Side-chain substitutions in a minibinder against a PemK-like protein

This site on the PemK-like protein from Desulfitobacteriaceae poses a problem of mixed chemistry. Its prolines and aromatic rings lie among acidic and basic side chains, so a binder must cover nonpolar surface while leaving charged groups a partner or access to water. All structures and binding outcomes here are computed, not measured.

Target sequence: MHWFSLGDVFYFDVGFDDIPEESKKRPAIIMIQEGEDLFILVSTTSVPPNDPPKYFDQFKIPIFNWRRSGFSKPSWGLGFKLIHVTRQELMGSVKKEDILGKIHITDFDILLSEIEHIHDN

Starting minibinder, 93 residues: MSEEEKARVPINFISTAMRAFNGLAGYIESEFDSMWEEERRENLRGLGERFREIEGYYERDEEYRRNPEIAETFRDIRRKLEELERRGERASR

In silico complex, binder last:
Amino acid sequence: MHWFSLGDVFYFDVGFDDIPEESKKRPAIIMIQEGEDLFILVSTTSVPPNDPPKYFDQFKIPIFNWRRSGFSKPSWGLGFKLIHVTRQELMGSVKKEDILGKIHITDFDILLSEIEHIHDN
Amino acid sequence: MSEEEKARVPINFISTAMRAFNGLAGYIESEFDSMWEEERRENLRGLGERFREIEGYYERDEEYRRNPEIAETFRDIRRKLEELERRGERASR
């Protein structure tokens, strides 16, 4: 049984509000932890920004060290939506085979700075 | 979406990418002497990859080139990449 903490990367069913029937697991990252049992996640995508960029592409945050962070391909953090979960919810839904690794410290710092920038306004 | 919000989307997009570039560049600069050579080379390669992505967006949209703040920032990140690459080459000799 995995003990979740800051920077853990794992597949998680994040659900899309506008396409709920196509909900699927995506890599997610624990970015904020409050106490032992409350977490804020950021999900990711391997779909590159559009050219020209669309509205939500402005919130795609590049993950530089994706190989060291457990990702199999270039990925972006989706900083627009913060996902609030409990330890109990993670323990009930995330299996051992879903665990991908721990995000590299530089990517963690960049992601945290950008989500603070996005949500400070 | 208001017309002001629509006009800001491309600016916000490239600004996010350039800030992320600066984050990695700053890390490499601050840890330059303490990094293992292999780690430093890998981080510099990644920084270059991110620069080339930014460059692609910048070159395809004339609006960025016409924006003085964006144009200045782009030149600054290009210069920073070149500086760090030269420093990496010297350290490998």

Each variant is made from, and compared with, the best design so far. Residues belong to the binder unless assigned to the target.

1. If R19G is introduced, predicted binding is greatly impaired. R19, on helix 1, lies against target E114 and H117, forming a salt bridge with the first and a hydrogen bond with the second. Glycine can do neither, which may explain why no reliable complex emerges. The starting design is kept.

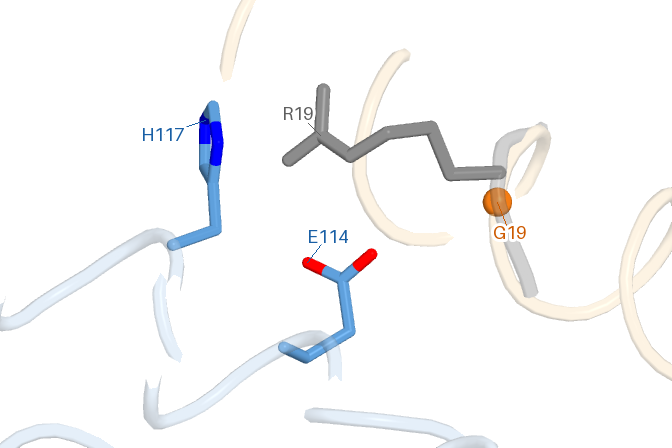
R19G is overlaid on the earlier pose, with the old side chain gray, the new residue orange, and target E114 and H117 blue. In every panel, a dashed line is a polar contact in that particular model; the discussion ignores those that don't recur across predictions.

2. The prediction for R19L with Y57S places the pair far below the best design so far. Leucine cannot pair with the charge of target E114, and serine removes the helix 2 ring that rests on target D51. The binder's placement becomes uncertain, and either loss could be responsible.

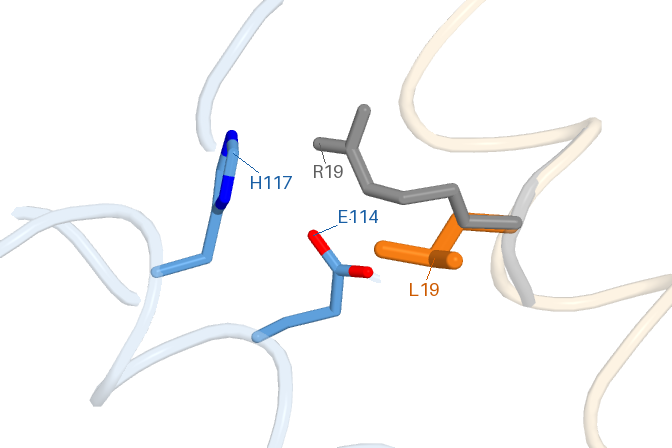
R19L is overlaid on the earlier pose beside target E114 and H117.

3. For G46K, the computed effect on binding is strongly unfavorable. G46, on helix 2, only grazes target F64. Lysine adds length and positive charge there, but without a dependable model of this complex the cause is unclear.

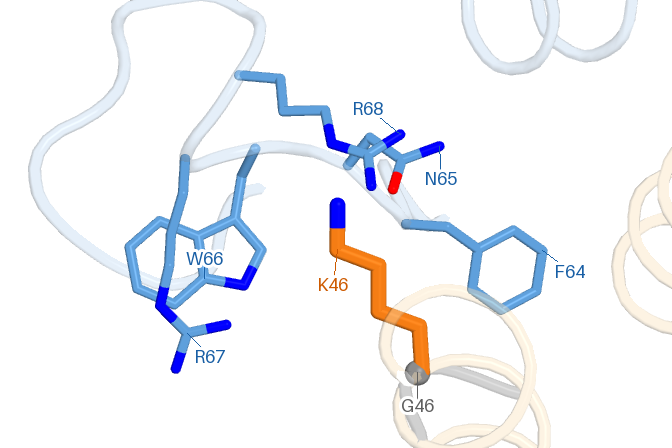
G46K is overlaid on the earlier pose near target F64, N65, W66, R67 and R68.

4. Together, F13M and E42S sharply reduce predicted affinity. The F13 ring on helix 1 sits among target P49, P53, D57 and Q58, while E42 on helix 2 forms a salt bridge with target R68. No convincing bound arrangement remains, perhaps because methionine lacks the flat ring, serine lacks the charge, or both.

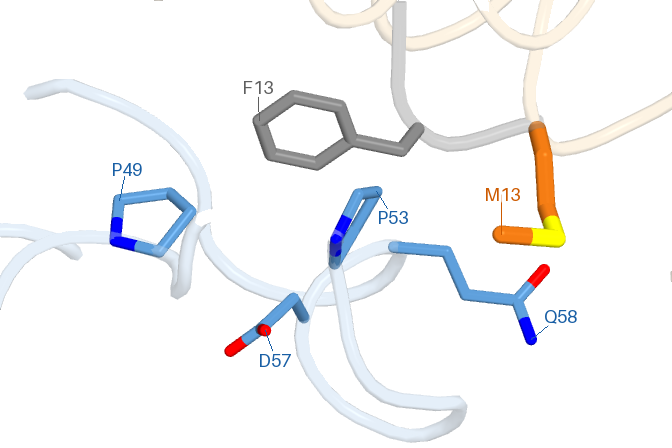
F13M is shown with target P49, P53, D57 and Q58.

5. If R50F is introduced, binding is expected to weaken greatly. R50, on helix 2, leans on target P62 and F64. Phenylalanine seems chemically suited to those nonpolar neighbors, yet the variant cannot be placed reliably, and the contacts do not explain why.

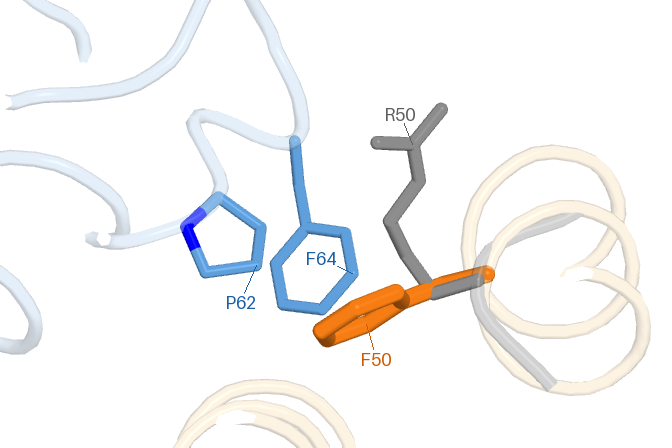
R50F is overlaid on the earlier pose beside target P62 and F64.

6. Modelling puts F13Y with R66D far below the best design so far. Tyrosine adds a hydroxyl to the ring lying among target P49, P53, D57 and Q58, where it may not fit. R66 has no persistent target contact, but reversing its charge could disturb helix 3. The complex is poorly defined, and the two effects cannot be separated.

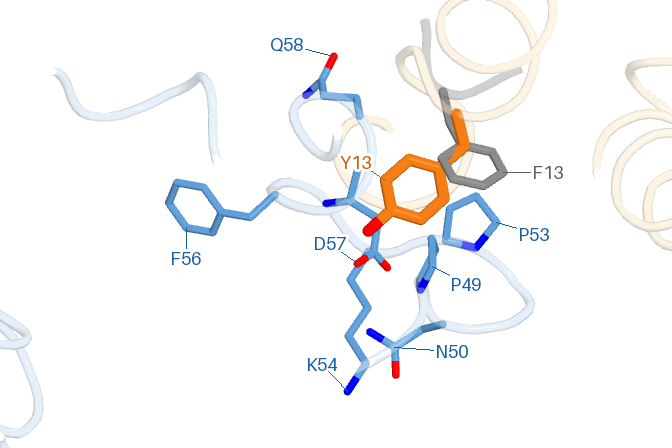
F13Y is overlaid on the earlier pose among target residues including P49, P53, D57 and Q58.

7. For Y64Q, the predicted effect is strongly unfavorable. Y64, on helix 3, only brushes target P53, too little to explain why the variant has no trustworthy placement. The ring might instead support the binder's own fold.

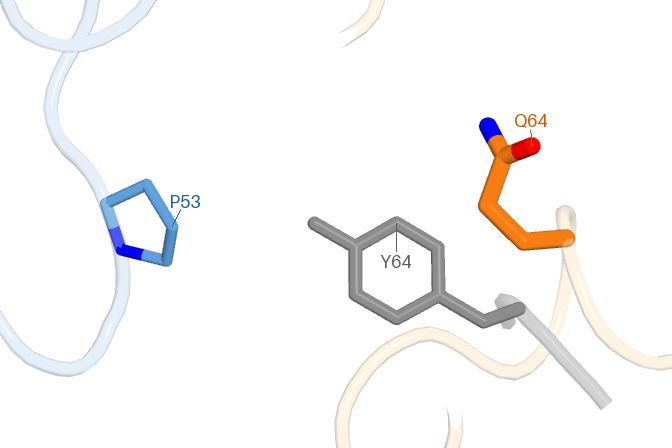
Y64Q is shown beside target P53.

8. The E39A substitution greatly reduces modelled affinity. E39, on helix 2, makes marginal contact with target R68 and H104, and with alanine the binding geometry is uncertain. Lost attraction to target R68 is one possible reason.

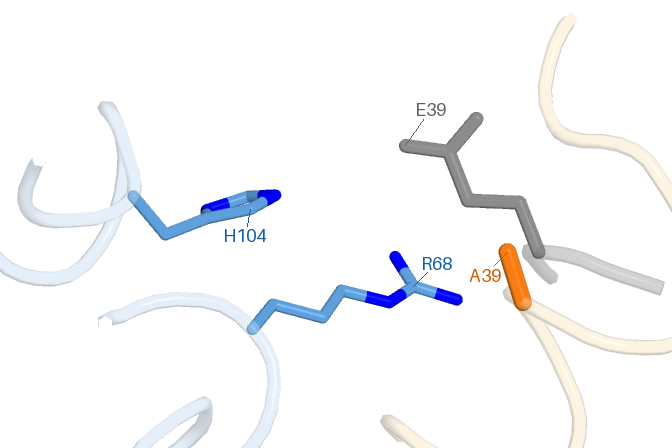
E39A is shown with target R68 and H104.

9. If P10L is introduced, predicted binding improves greatly. Proline on helix 1 scarcely reaches target P53, whereas leucine settles against it. Better nonpolar contact, and possibly a more regular local helix, appear to outweigh two losses: the contact of M1 with target Y55 and the hydrogen bond from R19 to target H117. P10L is carried forward.

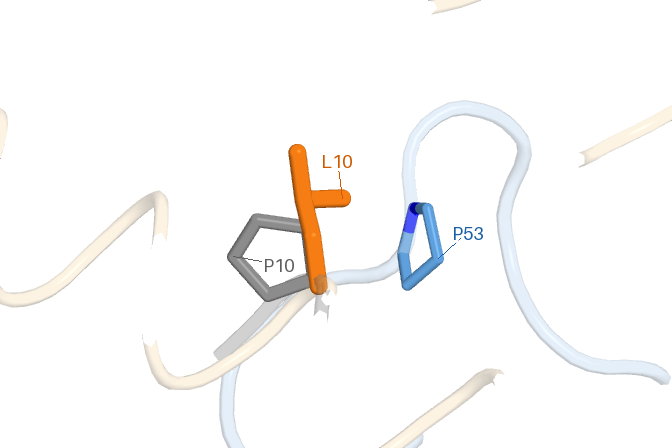
P10L is shown beside target P53.

10. The calculation places T16F with E39D far below the best design so far. T16, on helix 1, hydrogen-bonds to the backbone of target Q58, and E39 now forms a salt bridge with target R68. Phenylalanine trades the hydroxyl for bulk, while aspartate keeps the charge but shortens its reach. Either could account for the lack of a credible complex.

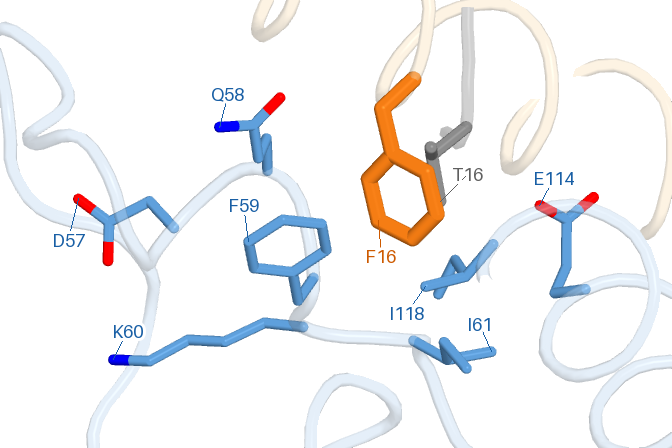
T16F is shown among target residues including Q58, K60, I61 and E114.

11. For R19Y with N43E, the computed effect is strongly unfavorable. Tyrosine gives up the salt bridge to target E114, and glutamate adds charge on helix 2 where N43 lightly touches target N65 and R68. As in both earlier variants lacking R19, no clear binding mode results, which suggests that arginine matters without excluding a cost from N43E.

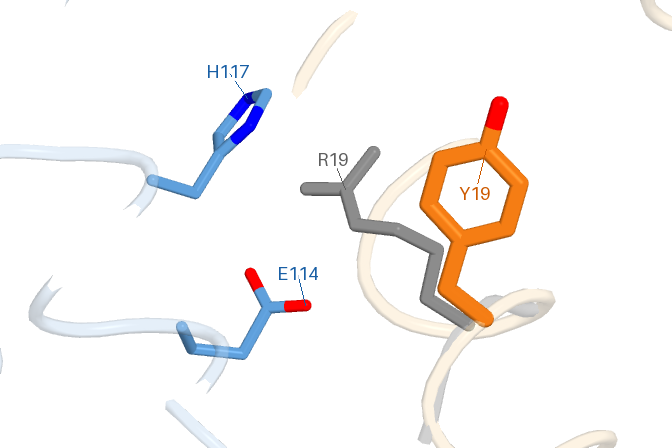
R19Y is overlaid on the earlier pose beside target E114 and H117.

12. The A20I substitution reduces predicted affinity. A20, on helix 1, rests on target P62, and isoleucine keeps that contact while also reaching target I110 and E114. The branched side chain may crowd the interface or shield the target carboxylate from water, so added contact need not help. Alanine stays.

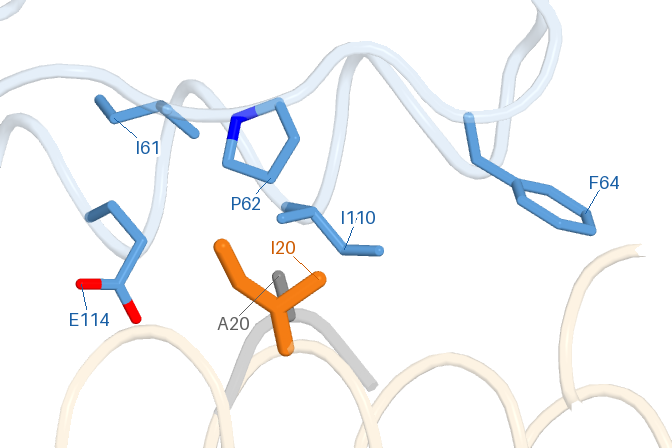
A20I is shown with target I61, P62, F64, I110 and E114.

13. If Y57H is introduced, predicted binding is essentially unchanged. Histidine loses the hydrogen bond from Y57 to the backbone of target P49 but still lies against target D51. Ring contact may therefore matter more here than that bond. Tyrosine is retained.

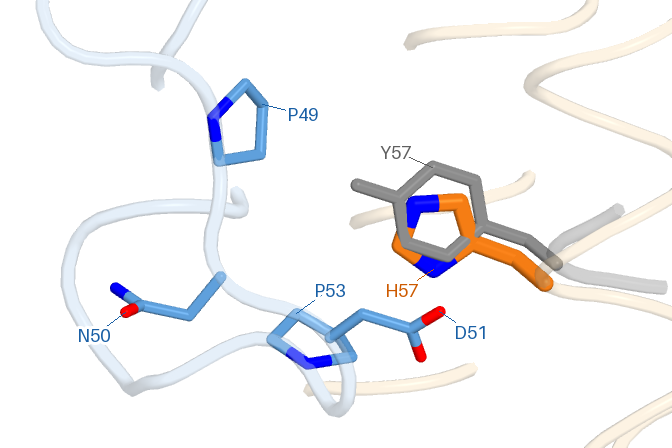
Y57H is shown with target P49, N50, D51 and P53.

14. Modelling places L24P with Y27I above the best design so far. Both lie on helix 1. L24 contacts target F64, and proline extends this to target T106 and I110. Y27 lies on target H104 and T106, whereas isoleucine only skims the latter. L47 also gains contact with target F64. Proline usually strains a helix, but closer nonpolar packing may compensate. Neither substitution can be credited alone, and both are carried forward.

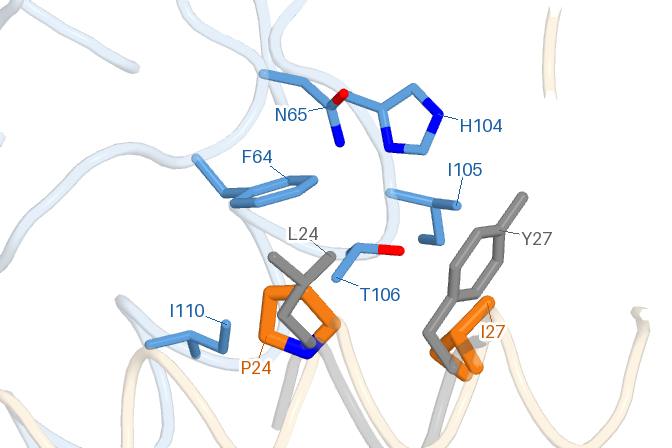
L24P and Y27I are shown with target residues including F64, H104, T106 and I110.

15. For F13L with Y57I, the predicted effect is strongly unfavorable. Between them, the two rings cover target P49, D51, P53, D57 and Q58, with Y57 also bonding to the backbone of target P49. Neither replacement holds a lasting contact, and the binder sits differently. Hydrophobicity alone seems insufficient for this proline-rich patch.

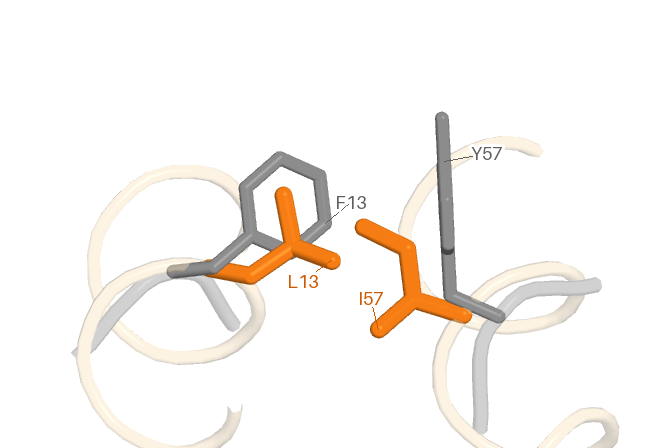
F13L and Y57I are shown with the old binder overlaid on the new pose and no target residue near enough to draw.

16. The G46K substitution is now about neutral for predicted affinity. Where glycine hardly meets target F64, lysine lies along it and hydrogen-bonds to target N65, but P24 loses contact with target T106. These changes may cancel, and the contrast with variant 3 suggests that the surrounding design governs tolerance here. Glycine is kept.

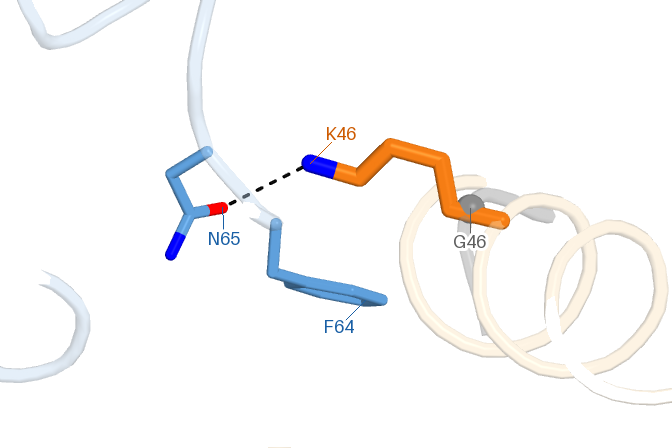
G46K is shown with target F64 and N65.

17. If P24F and R50F are introduced, predicted binding improves. F24 keeps the contacts with target F64, T106 and I110 and adds target D107. F50 covers target P62 and F64, where arginine in this design reaches only the proline. T16 regains its bond to the backbone of target Q58, A20 meets target F64, and I27 meets target T106, although E39 loses its salt bridge to target R68. The rings plausibly form a cluster around target F64. Given variant 5, R50F seems to depend on its surroundings, and its own share is unknown. Both substitutions are carried forward.

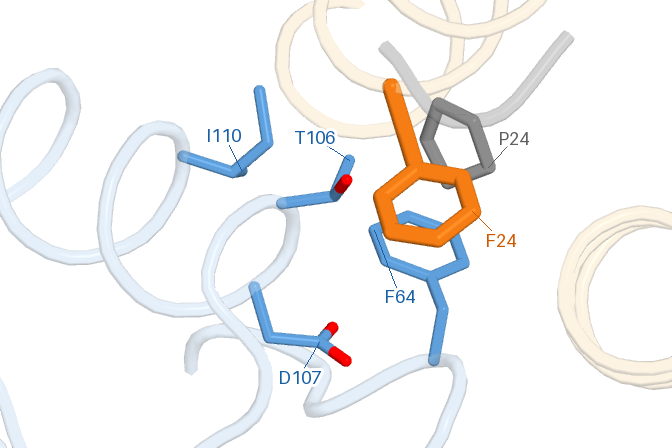
P24F is shown with target F64, T106, D107 and I110.

18. The prediction puts E38G with E39Q far below the best design so far. Glycine loses the faint contact of E38 with target R68 and may loosen helix 2. E39 now touches and hydrogen-bonds to target H104, whereas glutamine lies against target R68 instead. N43 also loses its bond to target H104, and F24 parts from target T106 and D107, suggesting a wider disturbance. Neither substitution is kept.

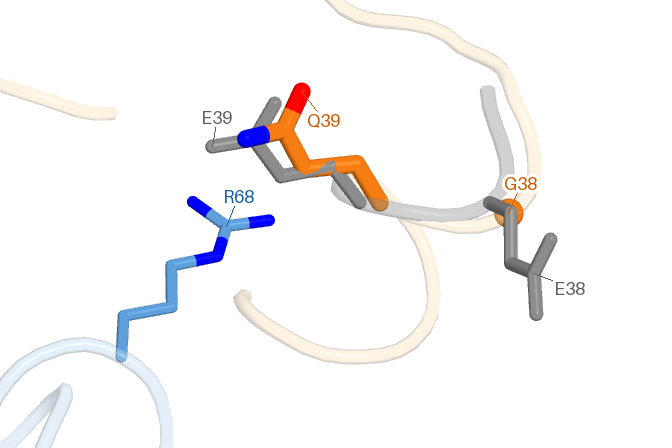
E38G and E39Q are shown near target R68, with the old binder overlaid on the new pose.

The best design overall is variant 17, which carries P10L, L24F, Y27I and R50F relative to the start and is predicted to bind far better.

Final sequence: MSEEEKARVLINFISTAMRAFNGFAGIIESEFDSMWEEERRENLRGLGEFFREIEGYYERDEEYRRNPEIAETFRDIRRKLEELERRGERASR

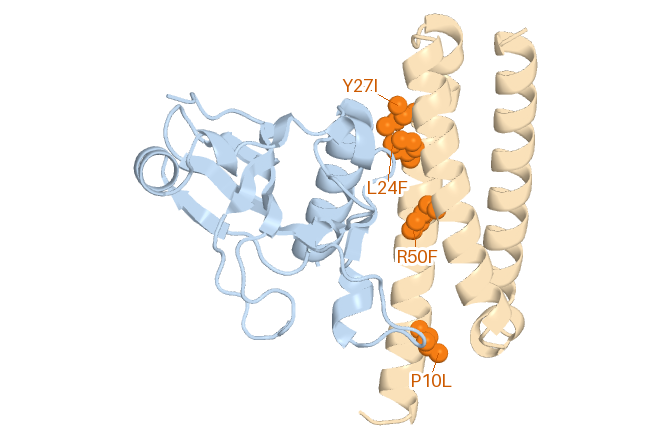
The final complex shows the target in pale blue, the binder in pale orange, and side chains that differ from the start as orange spheres.

The predictions favor nonpolar coverage of two target patches. Around target P49 to Q58, they favor leucine at binder position 10, phenylalanine at 13 and a ring, tyrosine or histidine, at 57. Around target P62, F64 and I110, they favor phenylalanines at binder positions 24 and 50 together, alongside I27 and a small residue at 20.

The favored polar groups are arginine at binder position 19 for target E114, threonine at 16 for the backbone of target Q58, and glutamates at 39 and 42 near target H104 and R68. Evidence for binder positions 13, 16, 24, 27 and 42 comes only from paired substitutions. The predictions argue against removing the charge of R19 or E39, enlarging A20 to isoleucine, replacing both F13 and Y57 with aliphatic side chains, or assuming that a lightly contacting residue such as Y64 is dispensable.